The target is the transcriptional regulator FurA from Mycobacterium tuberculosis.

Target sequence: MSSIPDYAEQLRTADLRVTRPRVAVLEAVNAHPHADTETIFGAVRFALPDVSRQAVYDVLHALTAAGLVRKIQPSGSVARYESRVGDNHHHIVCRSCGVIADVDCAVGEAPCLTASDHNGFLLDEAEVIYWGLCPDCSISDTSRSHP

Starting binder: SLMKLVNKFWDKAEEMEGKSDKEAEELMQELAKELGITAKSAEDFAEEMEKLAKKYGIEFEFDVNEYRKKGKSFYMVMLHMALAFENAVKKALQ

Predicted structure:
């Protein structure tokens, strides 16, 4: 059977103490890309039935600060989390249902876009968010357009 | 329940952090006593855990030597074993 990612080693390499809640949250984020905190909390409770929401939020904050997970909030929406970090990928968001898909950066370097004016800033990242309709919502929207 | 065994294993493995190998081995032997097994080494412990898992119909195998070849401490060996055991239990419960 396939090997499980070495979450304990990821935590050690990031100078974080290896604890069961931290491993469980990493596993949950890896299994549920772009999940919100409630989805992650539900997944963690399977292994840790007594875990509090506050404990899960604190772990997510620590993992994000350590660079092991990425927090995204398109247009100020609810926070979503993913384990893809450091690869300069971008996102596509459905305007209707909020589903998120990953898309690789066409350039592969950060920042992947040259700003026409840096305004004296040192630039290190260009975040790209594509907006549209997912296949399911595109079909539903078309069906509602009949006279 | 099987999750109680997982909990005991994790608690002891976490307690080994920062301990000498001798101290961590003593904590392992305390865990073995709680589980009703006897083990003098991590290798013995893994073998006894495989036997225990088999009695519950759980597929669990753990090769201590693979971790020792990679230079993992006694603590990290036990931590990885706890994680592997938990995953085997979760798979069996699905």
């Amino acid at each position: 059977m396939s090997s499980i990612p070495d979450y304990a080693e990821q935590l050690r390499t990031a100078d974080l103490r290896v604890t069961r809640p931290r491993v469980a949250v990493l596993e949950a984020v890896n299994a549920h890309p772009h999940a919100d905190t409630e989805t992650i909390f539900g997944a963690v409770r399977f292994a840790l039935p007594d875990v509090s929401r506050q404990a899960v939020y604190d772990v997510l904050h620590a993992l994000t600060a350590a660079g092991l997970v990425r927090k995204i909030q398109p247009s100020g929406s609810v926070a979503r989390y993913e384990s893809r970090v450091g690869d300069n990928h971008h996102h596509i968001v459905c305007r209707s249902c909020g589903v998120i898909a990953d898309v690789d950066c066409a350039v592969g370097e950060a920042p992947c876009l040259t700003a026409s004016d840096h305004n004296g800033f040192l630039l290190d990242e260009a975040e790209v968010i594509y907006w549209g309709l997912c296949p399911d919502c595109s079909i539903s929207d078309t069906s509602r357009s009949h006279p | 329940s099987l999750m109680k065994l997982v909990n005991k294993f994790w608690d002891k493995a976490e307690e080994m952090e920062g301990k000498s190998d001798k101290e961590a081995e003593e904590l392992m032997q305390e865990l073995a006593k709680e589980l009703g097994i006897t083990a003098k080494s991590a290798e013995d412990f893994a073998e006894e855990m495989e036997k225990l898992a088999k009695k519950y119909g759980i597929e669990f195998e753990f090769d201590v030597n693979e971790y020792r070849k990679k230079g993992k401490s006694f603590y990290m060996v036990m931590l990885h074993m706890a994680l592997a055991f938990e995953n085997a239990v979760k798979k069996a419960l699905q």

All structures here are predictions, and every effect on binding is computed from them rather than measured.

## Step 1: Tyr75 and Met76

What happens when Tyr75 to Arg and Met76 to His are made together in the binder's fifth helix? By the model, binding becomes less likely. Neither version is placed reliably on FurA, so contacts cannot explain the difference. The starting design remains the template, the best design so far, on which the next mutations are made.

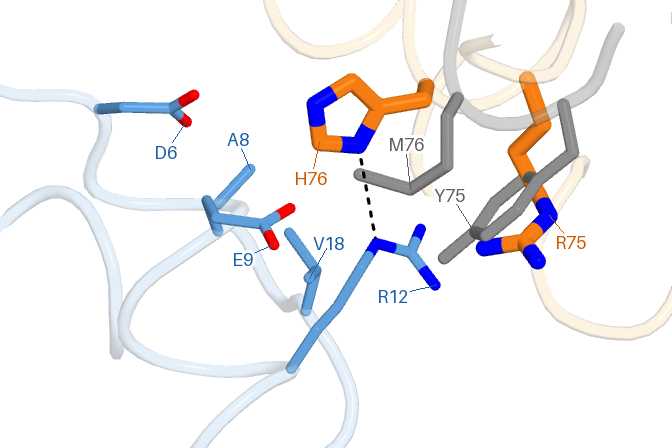
Tyr75 to Arg and Met76 to His near target Asp6, Glu9, Arg12 and Val18, with old side chains gray, new ones orange and target residues blue. Each close-up shows one of several predicted models, with close polar atoms joined by dashes; some don't hold up in repeat predictions, and the text doesn't count them.

## Step 2: His80

Does an acid on the same helix, His80 to Asp, make a difference? It does: the design is more likely to bind, by the model. The binder now takes a definite position in which Asp80 forms a salt bridge with target Arg12, a charge pairing that plausibly helps locate the helix. Asp80 enters the template.

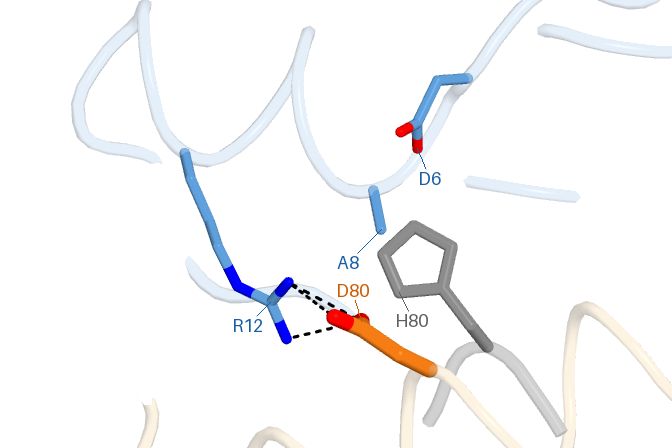
His80 to Asp, with target Asp6, Ala8 and Arg12.

## Step 3: Trp10

What about an acid in the first helix, Trp10 to Asp? The model finds this binder far less likely to bind. In the template, Trp10 lies against target Arg20; with Asp there is no dependable arrangement of the complex. An acid could in principle pair with arginine, but this site seems to need the broad indole ring. Trp10 stays.

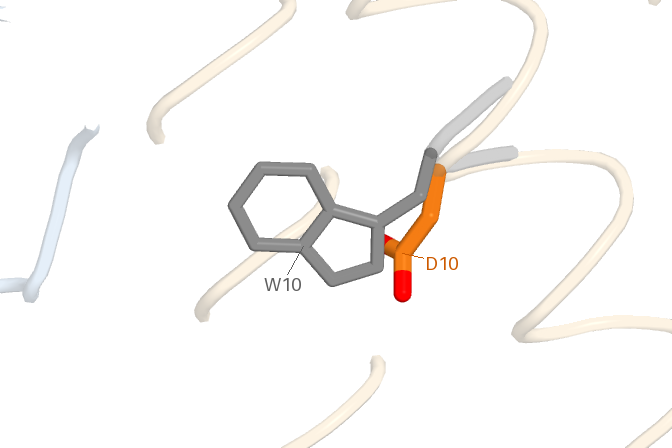
Trp10 to Asp, with the old binder overlaid on the new pose and no target residue near enough to draw.

## Step 4: Asn7 and Trp10

How do two neutral amides fare, Asn7 to Gln and Trp10 to Gln? Predicted binding is far less likely. Asn7 had donated or accepted a hydrogen bond at target Arg20, which Trp10 also touches, and now the binder has no clear placement. Losing the ring is a reasonable suspect after step 3, though the two mutations are not separated. Neither is kept.

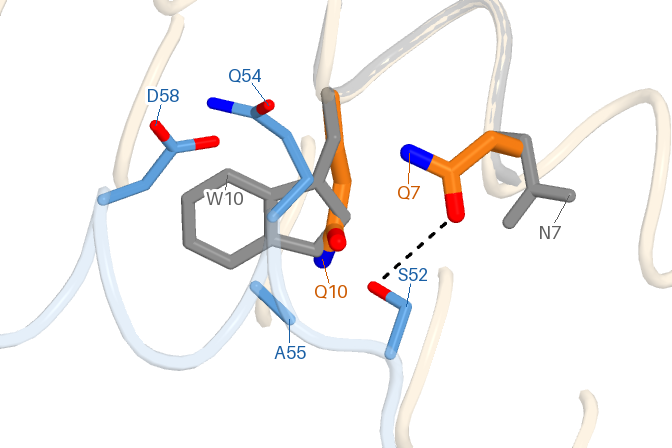
Asn7 to Gln and Trp10 to Gln, with the old binder overlaid on the new pose near target Ser52, Gln54, Ala55 and Asp58.

## Step 5: Glu14

What does trimming Glu14 to Ala do to this first-helix contact site? The design is about as likely to bind as before, by the model. Glu14's hydrogen bond to the backbone of target Arg20 goes, and alanine makes no lasting contact. Meanwhile, binder Trp10 reaches target Val18, and binder Asp80 comes near the like charge of target Asp6. The hydrogen bond looks dispensable, but with no net gain the template is unchanged.

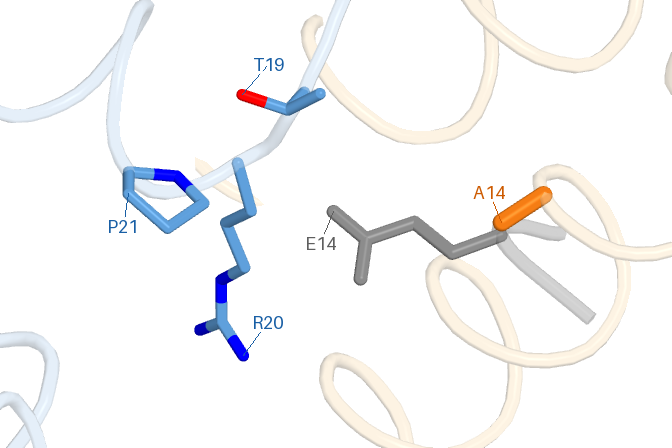
Glu14 to Ala beside target Thr19, Arg20 and Pro21.

## Step 6: Trp10 and Glu17

Trp10 to Met keeps a hydrophobic side chain, and Glu17 to Asp keeps a loop's charge; how does the pair do? It leaves the binder far less likely to bind in the prediction. The template rests Trp10 on target Arg20, while its Glu17 lies along target Arg17 in a salt bridge. The mutant cannot be positioned with confidence. Lost ring shape, shorter reach or both may be responsible, and the pair is dropped.

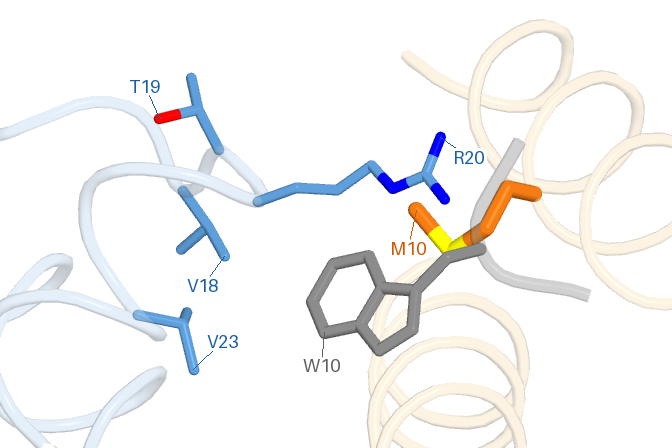
Trp10 to Met among target Val18, Thr19, Arg20 and Val23.

## Step 7: Asn7 and Leu83

What follows from Asn7 to Ser in the first helix and Leu83 to Ile in the fifth? The model rates the result more likely to bind. Serine preserves the hydrogen bond to target Arg20. Leu83 had pressed against target Val23, whereas isoleucine only grazes Ala8, Val18 and Val23, and binder Trp10 gains contact with target Thr19 and Val23. Perhaps the reshaped side chains let the ring settle closer. Both join the template.

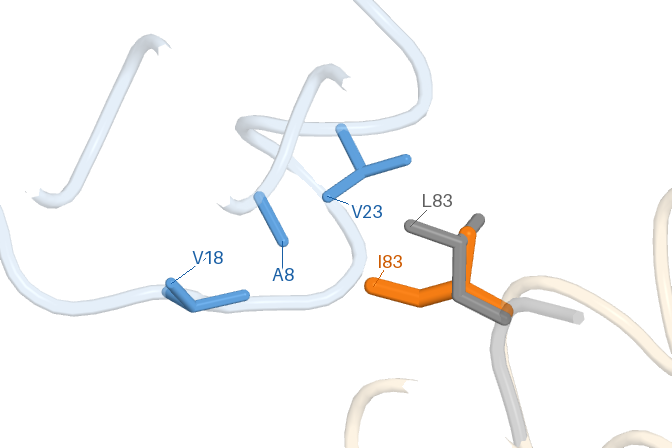
Leu83 to Ile, with target Ala8, Val18 and Val23.

## Step 8: Met3 and Leu79

How does the binder respond to two polar replacements, Met3 to Ser and Leu79 to Lys? Its modelled chance of binding stays about level. Met3, early in the first helix, only brushed target Arg20, and serine has no regular partner. In the fifth helix, Lys79 retains leucine's packing against target Val18 and adds a hydrogen bond to its backbone. Binder Met76 gains a backbone hydrogen bond with target Arg12, but binder Glu17 loses its salt bridge to target Arg17. These changes may cancel, and the template stands.

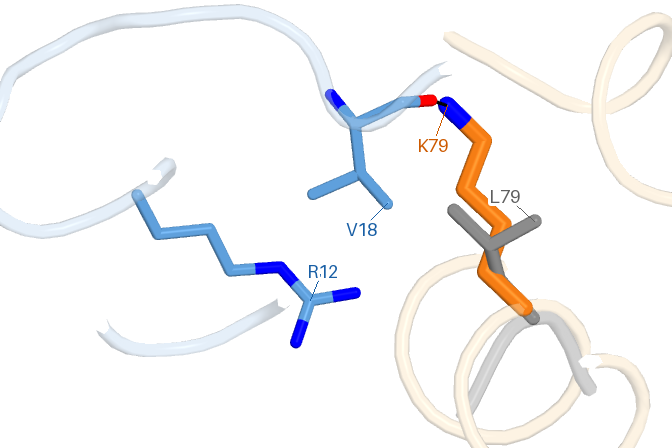
Leu79 to Lys between target Arg12 and Val18.

## Step 9: Trp10 and Asp80

Where do Trp10 to Leu and Asp80 to Gln lead? To a design far less likely to bind, by the model. The template's Trp10 covers target Thr19, Arg20 and Val23, and its Asp80 pairs with target Arg12. With both replaced, no trustworthy complex emerges. Leucine may be too small to span that patch, although its share of the loss is unknown. Both mutations are discarded.

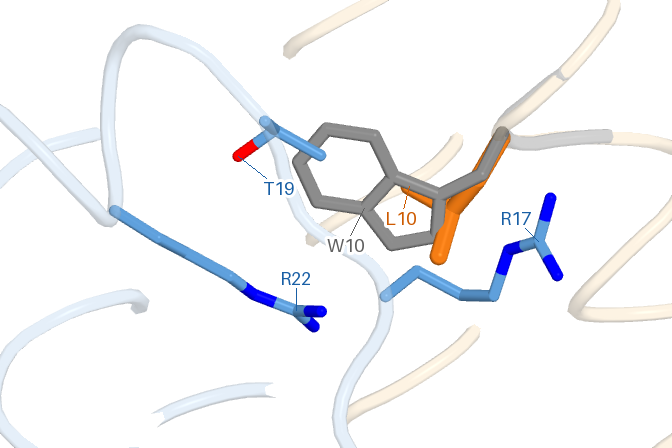
Trp10 to Leu, with the old binder overlaid on the new pose near target Arg17, Thr19 and Arg22.

## Step 10: Ser7 and Glu26

What is the effect of Ser7 to Glu together with Glu26 to Asp? Binding is predicted to be less likely. Despite its charge, Glu7 merely skims target Arg20, where serine made a hydrogen bond. Position 26, in the second helix, has no persistent target contact either way. Binder Trp10 gains target Val18, but binder Glu14 loses its bond to the Arg20 backbone and binder Lys72 its salt bridge to target Glu9. The lost polar contacts may outweigh the gain, and neither mutation is adopted.

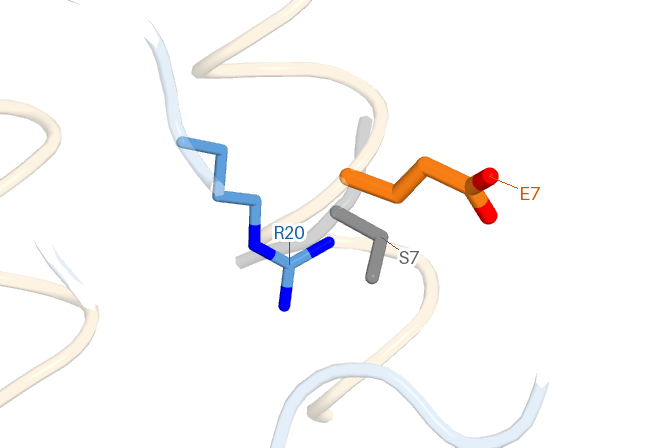
Ser7 to Glu next to target Arg20.

## Step 11: Glu14 and Glu86

What if two acids are removed, through Glu14 to Gly and Glu86 to Gln? The model makes binding far less likely. Both had engaged target Arg20, Glu14 at its backbone and Glu86 through a salt bridge from the fifth helix, and the mutant's position is uncertain. Since alanine was tolerated at 14, suspicion falls on the lost salt bridge, but glycine could also loosen the first helix. The template keeps both glutamates.

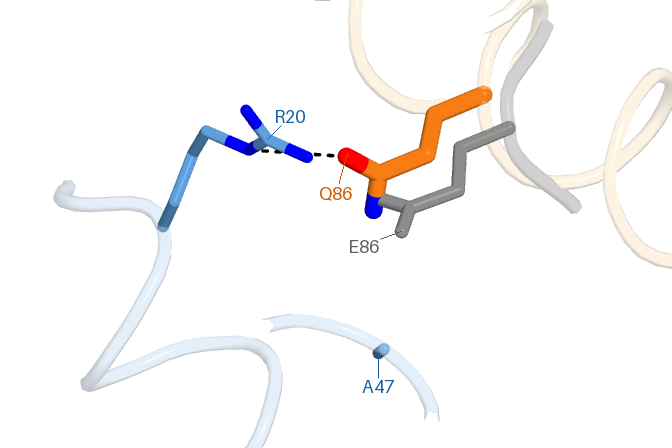
Glu86 to Gln, with target Arg20 and Ala47.

## Step 12: Met76

How does Met76 to Glu fare, putting an acid beside target Arg12? This variant is less likely to bind, according to the model. Glutamate lies against Arg12 as methionine did and adds a salt bridge, while binder Glu14 loses its hydrogen bond to the target Arg20 backbone. That loss was tolerated in step 5, so the contacts explain little. Stripping water from the new charge may cost more than the bridge returns. Met76 is retained.

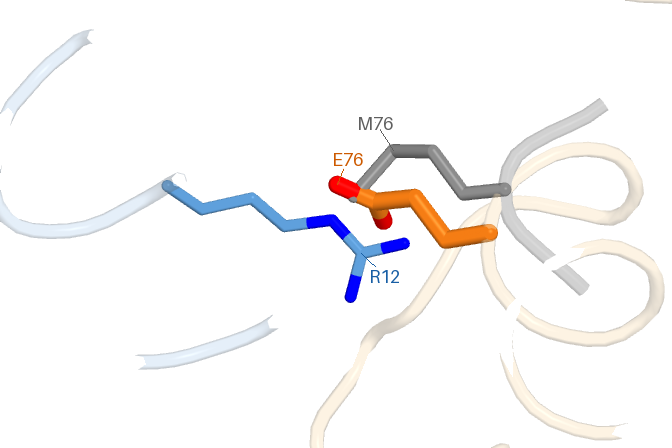
Met76 to Glu alongside target Arg12.

## Step 13: Leu79

And an acid one helical turn along, Leu79 to Asp? By the model, the design is far less likely to bind. Leucine sat against target Val18, and the aspartate variant finds no convincing fit. Lysine was tolerated here in step 8, which suggests that the position needs enough hydrocarbon to cover the valine, something a short carboxylate cannot offer. Leu79 stays.

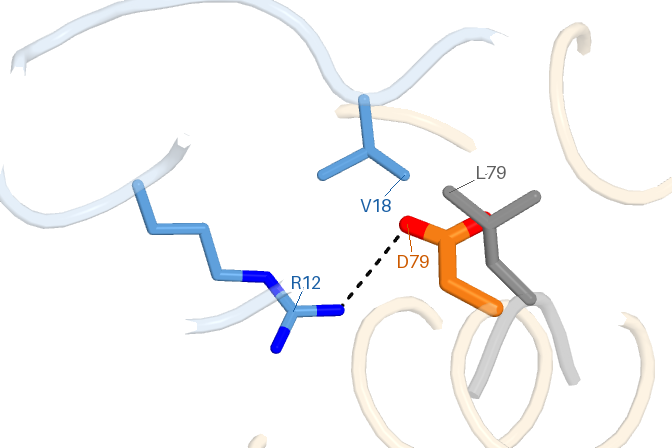
Leu79 to Asp, with target Arg12 and Val18.

## Step 14: Ser7 and Lys90

What comes of Ser7 to Asp combined with Lys90 to Tyr, late in the fifth helix? The predicted likelihood of binding hardly moves. Asp7 turns the hydrogen bond with target Arg20 into a salt bridge, while Tyr90 trades lysine's salt bridge with target Glu27 for packing against target Ala47. Binder Glu14 again loses its backbone partner. The exchanges appear to balance, and the template does not change.

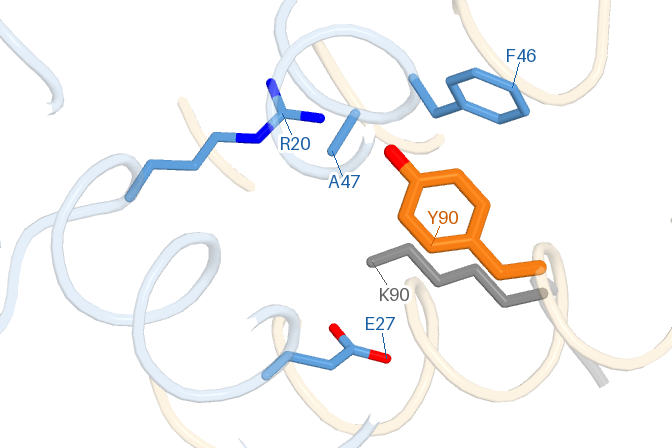
Lys90 to Tyr near target Arg20, Glu27, Phe46 and Ala47.

## Step 15: Ser7 and Asp80

How does Ser7 to Glu behave when paired with Asp80 to Asn? The combination is more likely to bind, by the model. Both positions give up direct bonds: Glu7 only grazes target Arg20, and Asn80 lacks the bridge to target Arg12, lightly touching Asp6 and Ala8 instead.

The gains lie elsewhere. Binder Trp10 meets target Val18, binder Met76 meets target Ala8, and binder Asn87 leaves target Ile4 to hydrogen-bond with Glu27. Binder Lys72 also no longer crowds the like charge of target Arg12. A neutral residue near target Asp6 may let the helix sit better, but neither mutation is tested alone. Both pass into the template.

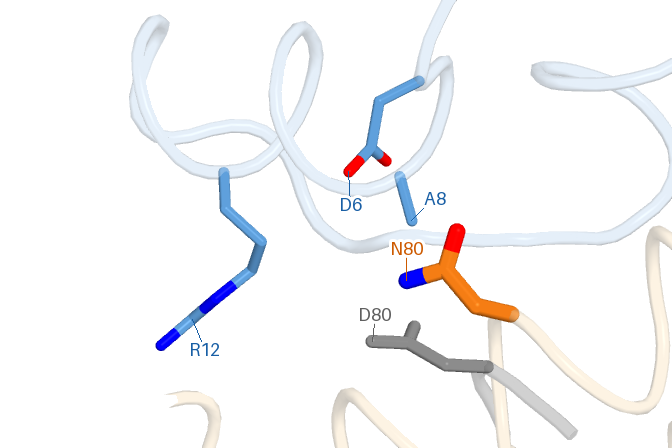
Asp80 to Asn, with target Asp6, Ala8 and Arg12.

## Step 16: Trp10 and Val64

What does a smaller aromatic ring, Trp10 to His, do in company with Val64 to Ser? Binding becomes far less likely in the model. Trp10 had spanned target Val18, Thr19, Arg20 and Val23, whereas Val64, in the fourth helix, had no consistent target contact. The mutant has no reliable placement. Histidine probably covers too little surface, though Ser64 might also disturb the fold. Neither is carried forward.

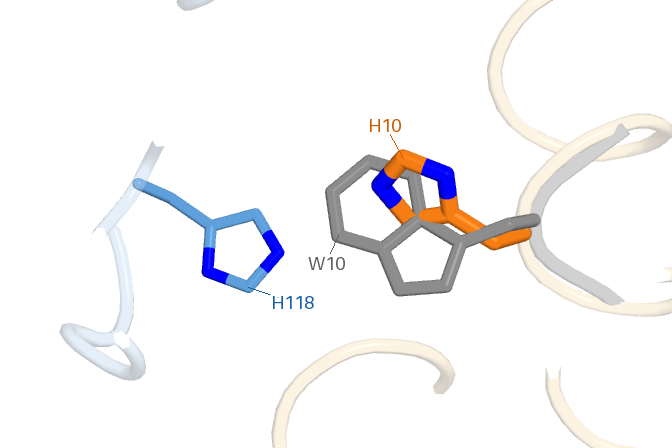
Trp10 to His, with the old binder overlaid on the new pose near target His118.

## What the predictions favor

The best design is the template from step 15, which differs from the start by Asn7 to Glu, His80 to Asn and Leu83 to Ile. By the model it is far more likely to bind than the starting design, although its interface is predicted with only moderate confidence.

Final binder: SLMKLVEKFWDKAEEMEGKSDKEAEELMQELAKELGITAKSAEDFAEEMEKLAKKYGIEFEFDVNEYRKKGKSFYMVMLNMAIAFENAVKKALQ

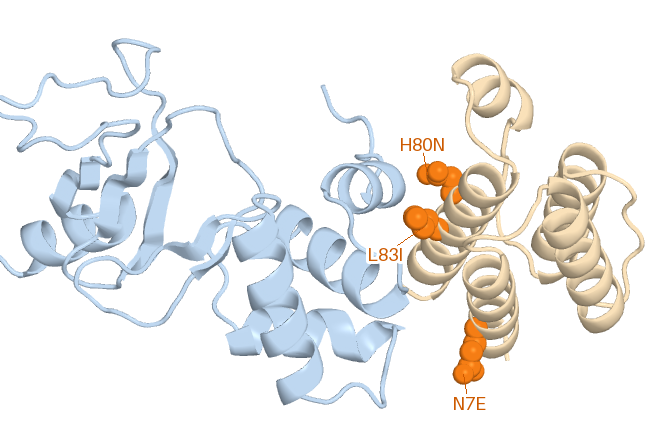
The whole final complex, with the target pale blue, the binder pale orange and side chains that differ from the start as orange spheres.

The predictions favor tryptophan at binder position 10, laid across target Val18, Thr19, Arg20 and Val23. Every variant replacing it fares far worse, though only aspartate is tried alone. The fifth helix adds nonpolar packing, with Met76 on target Ala8 and Arg12, Leu79 on Ala8 and Val18, and Ile83 on Val23.

Around this core, the modelled interface pairs opposite charges: binder Glu17 with target Arg17, binder Glu86 with target Arg20, binder Lys72 with target Glu9, and binder Lys90 with target Glu27. Position 80 does best with a short polar side chain, Asp or Asn, while position 7 accepts several polar residues.

The predictions argue against shrinking Trp10, putting acids at 76 or 79, or combining glycine at 14 with a neutral residue at 86. Although this face of FurA is rich in arginine, they favor keeping the nonpolar core intact and placing acids around it.